Q: The target is a DUF7344 domain-containing protein from Halostella.

Target sequence: MANDSGSPTVMCSEESDVSNVLDTTFELLARERRRTVLYCLRASDGQLSLSELADRVAEREAAESAPDDDQQETAISLSQVHLPKLADAGVIEYDRQEQLVEHEGDPFVETFLDWADKIEG

Starting minibinder sequence: VDEEADADEAIRRAIVFLLELAKEKGNKGAKEILMEALEEIERLAEENGVSPRAKELLEEFREEVERLE

The two are predicted to dock like this:
């Protein structure tokens, strides 16, 4: 009938590859602030301090829509919520000791981010 | 099979995300960007062995994209 694993051989592996990557990507990209973080990191050659990143995110959000948070509030939100999620997914490296954020460039995330960036315009 | 259902849902999320973003914030060139994205998603789906149902889903979304002005 089937080999050692049957017809669903490596089903968990295939499931992990496609489903996990797509779910992770769209969970990350669903939040406008996380998209903005990634846009800011790409524009800065991929590394910023938390303070610098918060400045740029707050400025970009104010330019694109009604003002949201000030820089300090933005930095808190990034450090407590958004940067940990991005780091857990391997999209950035977040050095809490140095307070540095570095873009890692996940291929799937970068691909959809490019499309989202062009769509948002 | 369960893995195919999970992949189908992930593909649906990807397409819905891009379509909704285009409808809300899309610029004049958004249709072409969506077509490029759909082609790449279709390619990844073929390489990773998604179900015939997922392929039908992608065709349905392709038709929606083609109707965009």
């Amino acid at each position: 009938m089937a080999n050692d694993s049957g017809s669903p051989t490596v089903m968990c592996s295939e499931e992990s590859d496609v489903s996990n990557v797509l779910d992770t990507t769209f969970e990350l990209l669903a939040r406008e602030r996380r998209r903005t973080v990634l846009y800011c990191l790409r524009a800065s050659d991929g590394q910023l301090s938390l303070s610098e990143l918060a400045d740029r995110v707050a400025e970009r959000e104010a330019a694109e829509s009604a003002p949201d948070d000030d820089q300090q509030e933005t930095a808190i939100s990034l450090s407590q919520v958004h940067l940990p999620k991005l780091a857990d997914a391997g999209v950035i490296e977040y050095d809490r000791q140095e307070q540095l954020v570095e873009h890692e460039g996940d291929p799937f995330v970068e691909t959809f981010l490019d499309w989202a960036d062009k769509i948002e315009g | 099979v369960d893995e195919e259902a999970d992949a189908d849902e992930a593909i649906r999320r990807a397409i819905v995300f891009l379509l909704e973003l285009a409808k809300e914030k899309g610029n004049k060139g958004a249709k072409e960007i969506l077509m490029e994205a759909l082609e790449e998603i279709e390619r990844l789906a073929e390489e990773n062995g998604v179900s015939p149902r997922a392929k039908e889903l992608l065709e349905e979304f392709r038709e929606e994209v083609e109707r965009l002005e």

Every structure and binding effect discussed here is computed rather than measured.

In the binder's second helix, Glu40 rests against target Trp115, while Leu44 has no lasting contact. Is the E40F+L44F variant predicted to bind better than the starting design?

A: Yes, it is the better binder in the prediction and becomes the baseline. Phe40 keeps target Trp115 and adds Thr111, while Phe44 finds no steady partner. An aromatic ring probably suits the tryptophan better than a carboxylate does, though either substitution could contribute.

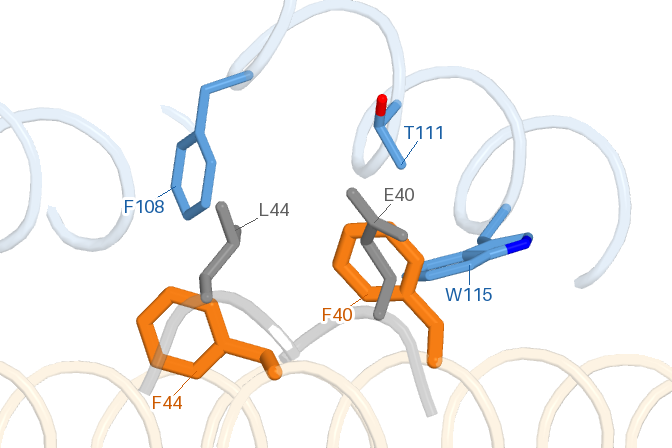
E40F+L44F beside target Phe108, Thr111 and Trp115, with old side chains gray, new ones orange and target residues blue. Throughout, dashed lines are the polar contacts of just the one model drawn; the text goes by what most predictions agree on, which may be fewer bonds.

Q: In the binder's first helix, Leu18 grazes target Phe112, Trp115 and Ile119, and Lys25 forms a salt bridge with target Glu32 and touches Glu120. Does L18M+K25R damage binding?

A: It does; predicted binding suffers badly, and no reliable bound arrangement emerges. Both substitutions preserve chemical character, so side-chain shape may matter at one or both sites.

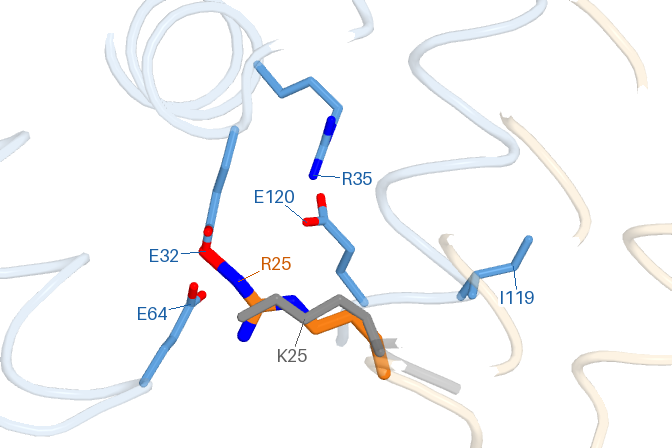
K25R near target Glu32, Arg35, Ile119 and Glu120.

Q: First-helix Ala14 touches target Phe26 and Phe112, and binder Phe17 meets target Phe26, Leu29, Ala30 and Ala116. Asn27, in the binder's loop, hydrogen-bonds to the target backbone at Lys118 and Ile119. Good or bad for binding: A14L+F17W+N27P?

A: Good, by prediction, and this is the new baseline. Leu14 adds target Leu22 and Thr25, Trp17 keeps the old ring's partners, and Pro27 gives up the hydrogen bonds. Binder Ile11 and Glu36 gain target Leu22 and Trp115 respectively, while binder Arg13 loses its packing against target Asp23. Fuller hydrophobic packing plausibly outweighs the losses, but no single substitution can be credited.

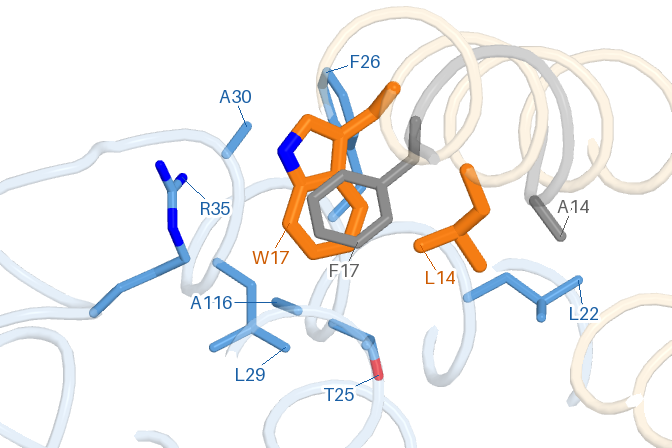
F17W+A14L among target Leu22, Thr25, Phe26, Leu29, Ala30 and Ala116.

Q: Along the binder's first helix, Glu4 lies against the like-charged target Glu15, Ile11 against target Leu22, and Ala22 against target Ile119. Is E4F+I11L+A22P affinity-enhancing, affinity-reducing or neutral?

A: Strongly affinity-reducing, as modelled. Phe4 and Leu11 hold no contacts, and Pro22 meets target Glu120. Binder Trp17 gains a hydrogen bond to the backbone of target Leu29, but binder Lys25 and Glu36 lose packing. Proline may distort the helix, since it lacks a backbone amide hydrogen.

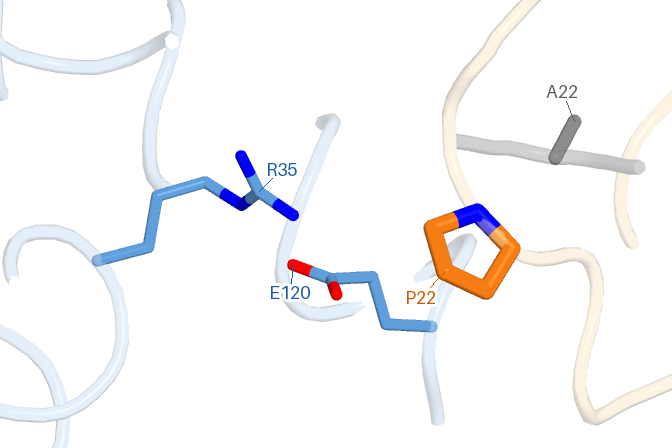
A22P near target Arg35 and Glu120, with the old binder laid onto the new pose.

Q: Binder Leu14 sits among target Leu22, Thr25, Phe26 and Phe112, and binder Phe44 now reaches target Val18 and Phe108. Would L14E+F44Y make a better binder than the baseline?

A: No, it is predicted to be a far poorer one. Tyr44 keeps the same partners, and Glu14 stays in its patch, hydrogen-bonding to the backbone of target Phe26. Burying a charge in such oily surroundings is the likelier cost, although the tyrosine could also hurt.

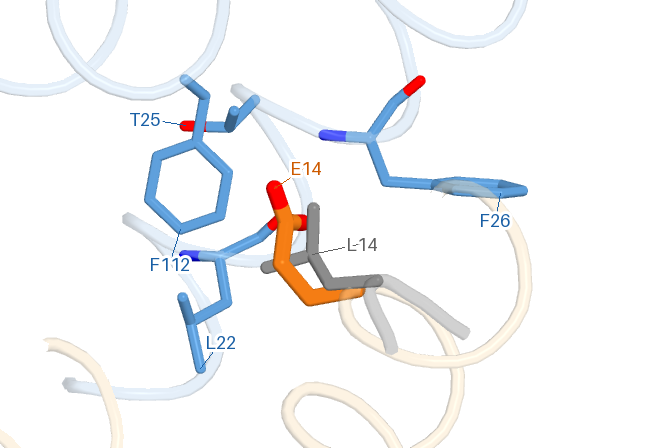
L14E among target Leu22, Thr25, Phe26 and Phe112.

Q: Binder Glu4 adjoins target Glu15, Leu14 fills that oily patch, and Phe40 lies against target Phe108, Thr111, Phe112 and Trp115. Assess whether E4Y+L14I+F40Q damages binding.

A: It does; computed binding falls sharply, leaving no trustworthy pose. Glutamine brings a polar amide to an aromatic cluster, and isoleucine branches closer to the backbone than leucine, so either might spoil the fit.

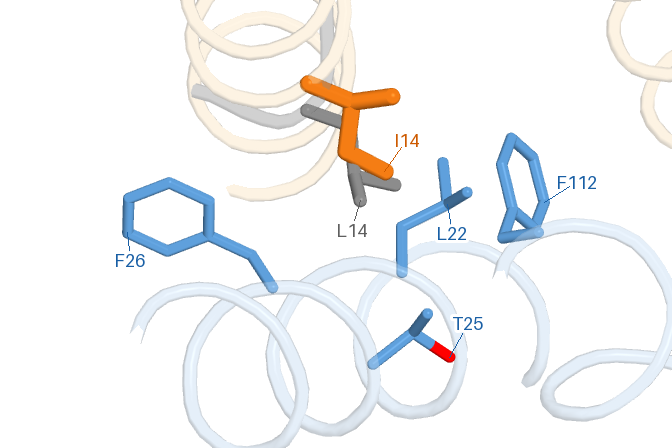
L14I beside target Leu22, Thr25, Phe26 and Phe112.

Q: Binder Arg13 forms a salt bridge with target Asp23 and touches Phe26. On the binder's second helix, Ile33 meets target Trp115, Lys118 and Ile119, and Phe40 occupies the aromatic cluster. Is R13K+I33H+F40L good or bad for binding?

A: Very bad, according to the prediction, which cannot place the binder with confidence. A more polar residue at 33 and a smaller one at 40 could loosen the hold around target Trp115.

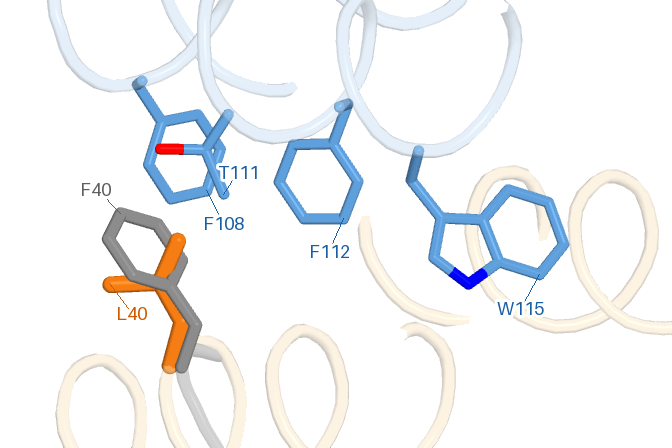
F40L against target Phe108, Thr111, Phe112 and Trp115.

Q: In the binder, Ala7 touches target Glu15, Lys25 leans on target Ile119 and Glu120, and Glu36 touches and hydrogen-bonds to target Trp115. How would you classify A7R+K25R+E36G?

A: Affinity-reducing, with a large predicted loss and no dependable contacts to inspect. Arginine may crowd the space alanine occupied, while glycine removes the hydrogen-bonding side chain and tends to weaken helices.

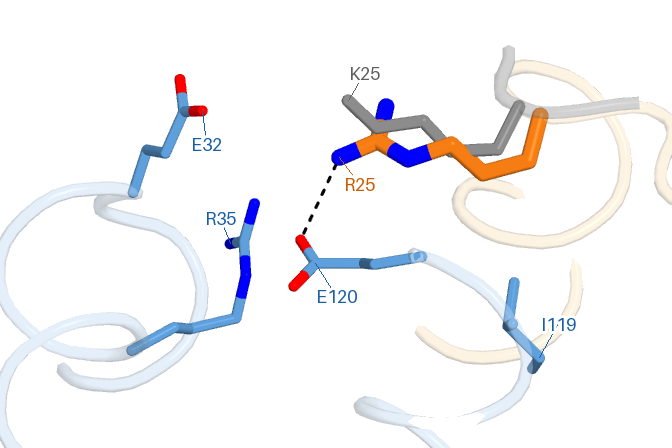
K25R beside target Glu32, Arg35, Ile119 and Glu120.

Q: Binder Glu3 and Glu4 both touch target Glu15, and binder Glu36 engages target Trp115. Does E3A+E4Q+E36R bind better than the baseline?

A: No, it is modelled as a poorer binder. It adopts a different pose, with Ala3 and Gln4 disengaged and Arg36 forming a salt bridge to target Asp23. The charge reversal may favor this rival arrangement, since that aspartate pairs with binder Arg13 in the baseline.

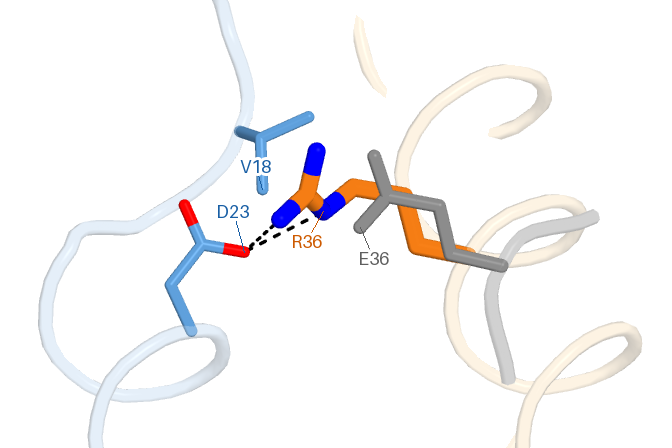
E36R near target Val18 and Asp23, with the old binder laid onto the new pose.

Q: Binder Leu14 nestles by target Leu22 and Phe26, and binder Phe40 by target Phe108 and Trp115, with both touching target Phe112. Does L14Q+F40L harm binding?

A: It does; binding is expected to suffer greatly, and the binder's placement becomes uncertain. Adding polarity at 14 while removing the ring at 40 probably weakens the hydrophobic center of the interface, though their shares cannot be separated.

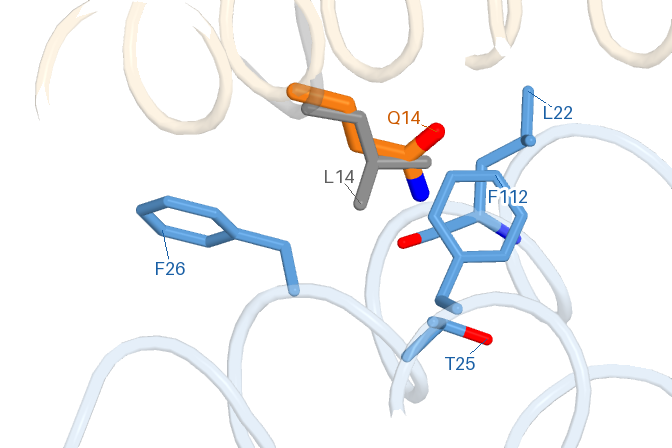
L14Q among target Leu22, Thr25, Phe26 and Phe112, with the variant laid onto the baseline pose.

Q: Early in the binder's first helix, Glu3 contacts target Glu15 and Asp6 just brushes target Ser19. Good or bad for binding: E3R+D6M?

A: Bad, by a wide predicted margin, and no convincing complex forms. These modest contacts do not explain so large a loss.

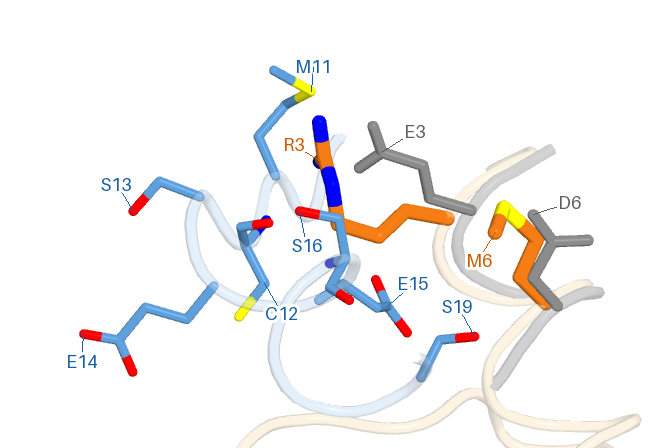
E3R+D6M near target Glu14, Glu15, Ser16 and Ser19, with the variant laid onto the baseline pose.

Q: The binder's terminal residues, Val1 and Glu69, have no persistent contacts, while its Glu3 touches target Glu15. Classify V1S+E3R+E69N by its effect on affinity.

A: Affinity-enhancing in the prediction, so it becomes the baseline. Arg3 still touches target Glu15, and Ser1 and Asn69 remain free. Less negative charge may suit this acidic target, but no new salt bridge appears at these sites to explain the gain. E3R is tolerated here, which casts suspicion on D6M, alone or in combination, in the previous variant.

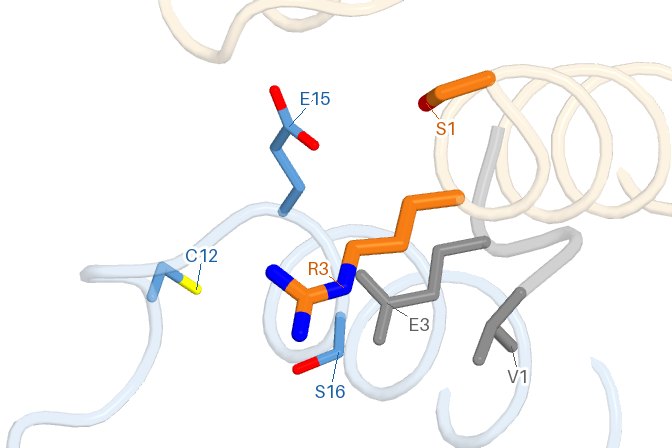
E3R+V1S near target Cys12, Glu15 and Ser16.

Q: Binder Ser1 is free, Arg13 engages target Asp23 and Phe26, and binder Ile33 meets target Trp115, Lys118 and Ile119. Is the S1K+R13L+I33W version a better binder than this baseline?

A: No, it is computed to be much poorer, with no settled pose. Leucine cannot keep the salt bridge, and tryptophan may be too bulky for the isoleucine's place.

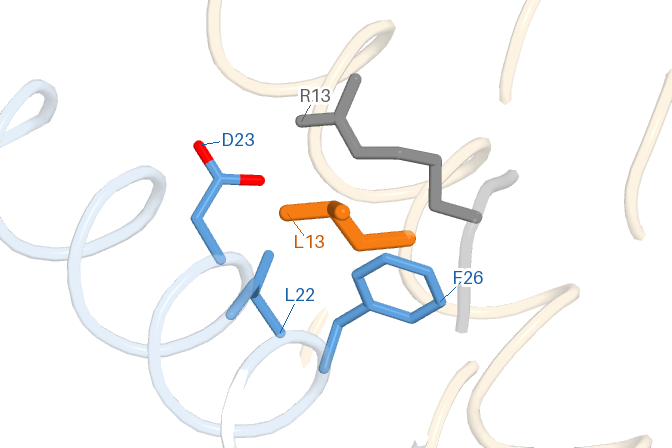
R13L near target Leu22, Asp23 and Phe26, with the variant laid onto the baseline pose.

Q: Binder Arg13 and Lys25 form salt bridges with target Asp23 and Glu32 respectively. Assess whether R13S+K25R damages binding.

A: It does; predicted binding drops steeply, and the docking is unreliable. Losing the charge at 13 is a plausible cause. K25R also recurs in heavy losses, but always alongside other substitutions, so its role is unresolved.

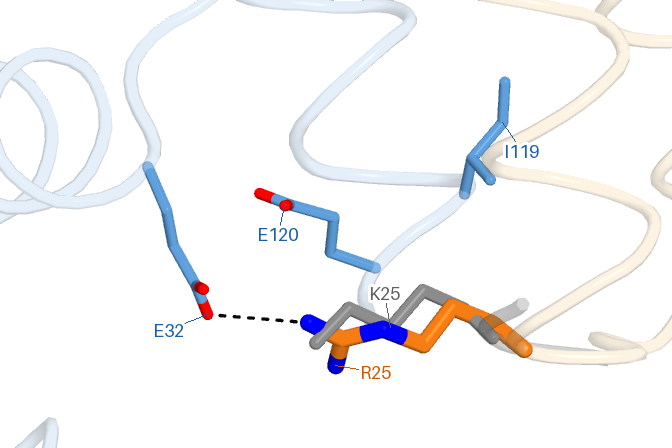
K25R near target Glu32, Ile119 and Glu120.

Q: Binder Ala7 skims target Val18, Ser19 and Leu22, while binder Leu14 fits among target Leu22, Thr25, Phe26 and Phe112. Is A7H+L14F good or bad for binding?

A: Very bad in the prediction, which yields no credible pose. Both side chains grow, so crowding is a reasonable inference; being hydrophobic may not be enough at 14.

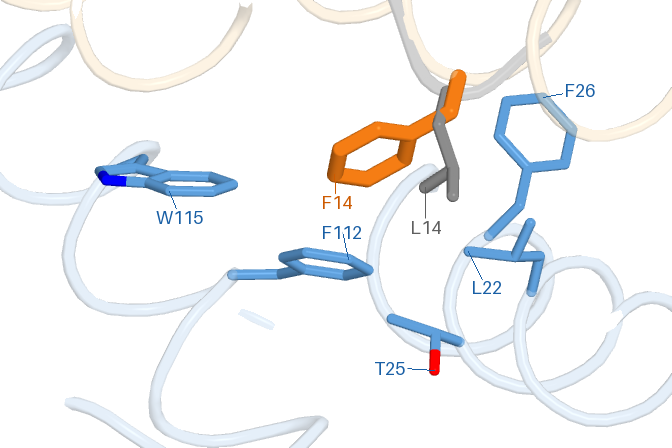
L14F among target Leu22, Thr25, Phe26, Phe112 and Trp115.

Q: Binder Arg3 touches target Glu15, and Leu21, farther along the same helix, meets target Ala116, Ile119 and Glu120. Does R3I+L21I enhance affinity, reduce it or leave it unchanged?

A: It greatly reduces predicted affinity. Ile3 keeps target Glu15, but Ile21 loses target Ala116. Binder Trp17 and Leu34 gain target Phe112 and Ile119 respectively. Isoleucine's shape may fit less well at 21, and the lost charge at 3 could matter too.

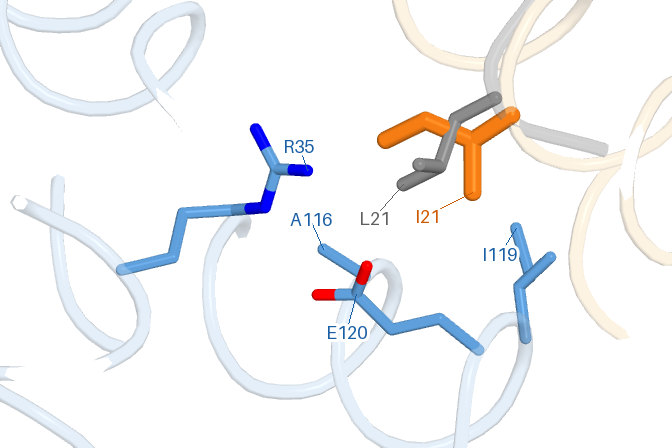
L21I beside target Arg35, Ala116, Ile119 and Glu120.

Q: Which design comes out best overall?

A: The one carrying V1S+E3R+A14L+F17W+N27P+E40F+L44F+E69N. It is predicted to bind far better than the start, and its interface is modelled with confidence.

Final sequence: SDREADADEAIRRLIVWLLELAKEKGPKGAKEILMEALEFIERFAEENGVSPRAKELLEEFREEVERLN

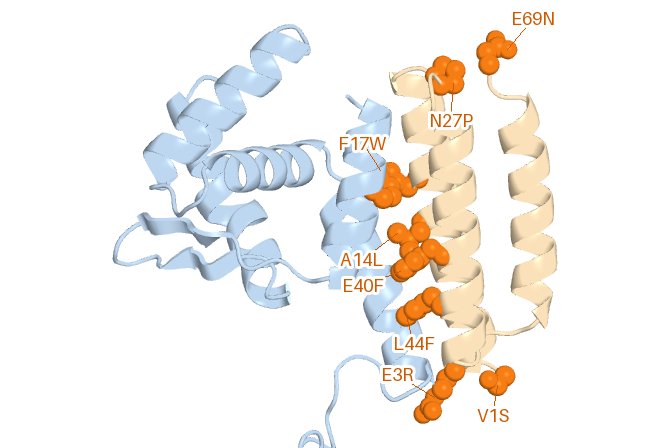
The whole final complex, with the target pale blue, the binder pale orange and side chains that differ from the start as orange spheres.

Q: What does this target want from a binder?

A: The predictions favor two helices presenting closely fitted hydrophobic side chains. On the binder's first helix, Leu14 sits among target Leu22, Phe26 and Phe112, Trp17 covers target Phe26, Leu29 and Ala30, and Leu21 reaches target Ala116 and Ile119. On the second, Ile33 meets target Trp115 and Ile119, Phe40 joins target Phe108, Phe112 and Trp115, and Phe44 extends the packing to target Val18 and Leu22.

Around that center, they favor positive charges facing acids: binder Arg13 with target Asp23, binder Lys25 with target Glu32 and, more tentatively, binder Arg3 near target Glu15.

They disfavor variants that put polar or differently shaped residues at binder positions 14 or 33, remove the ring at 40, enlarge Ala7, put proline inside the first helix, or replace Arg13, Leu21, Lys25 or Glu36. Because every variant combines substitutions, these preferences for individual positions remain inferences.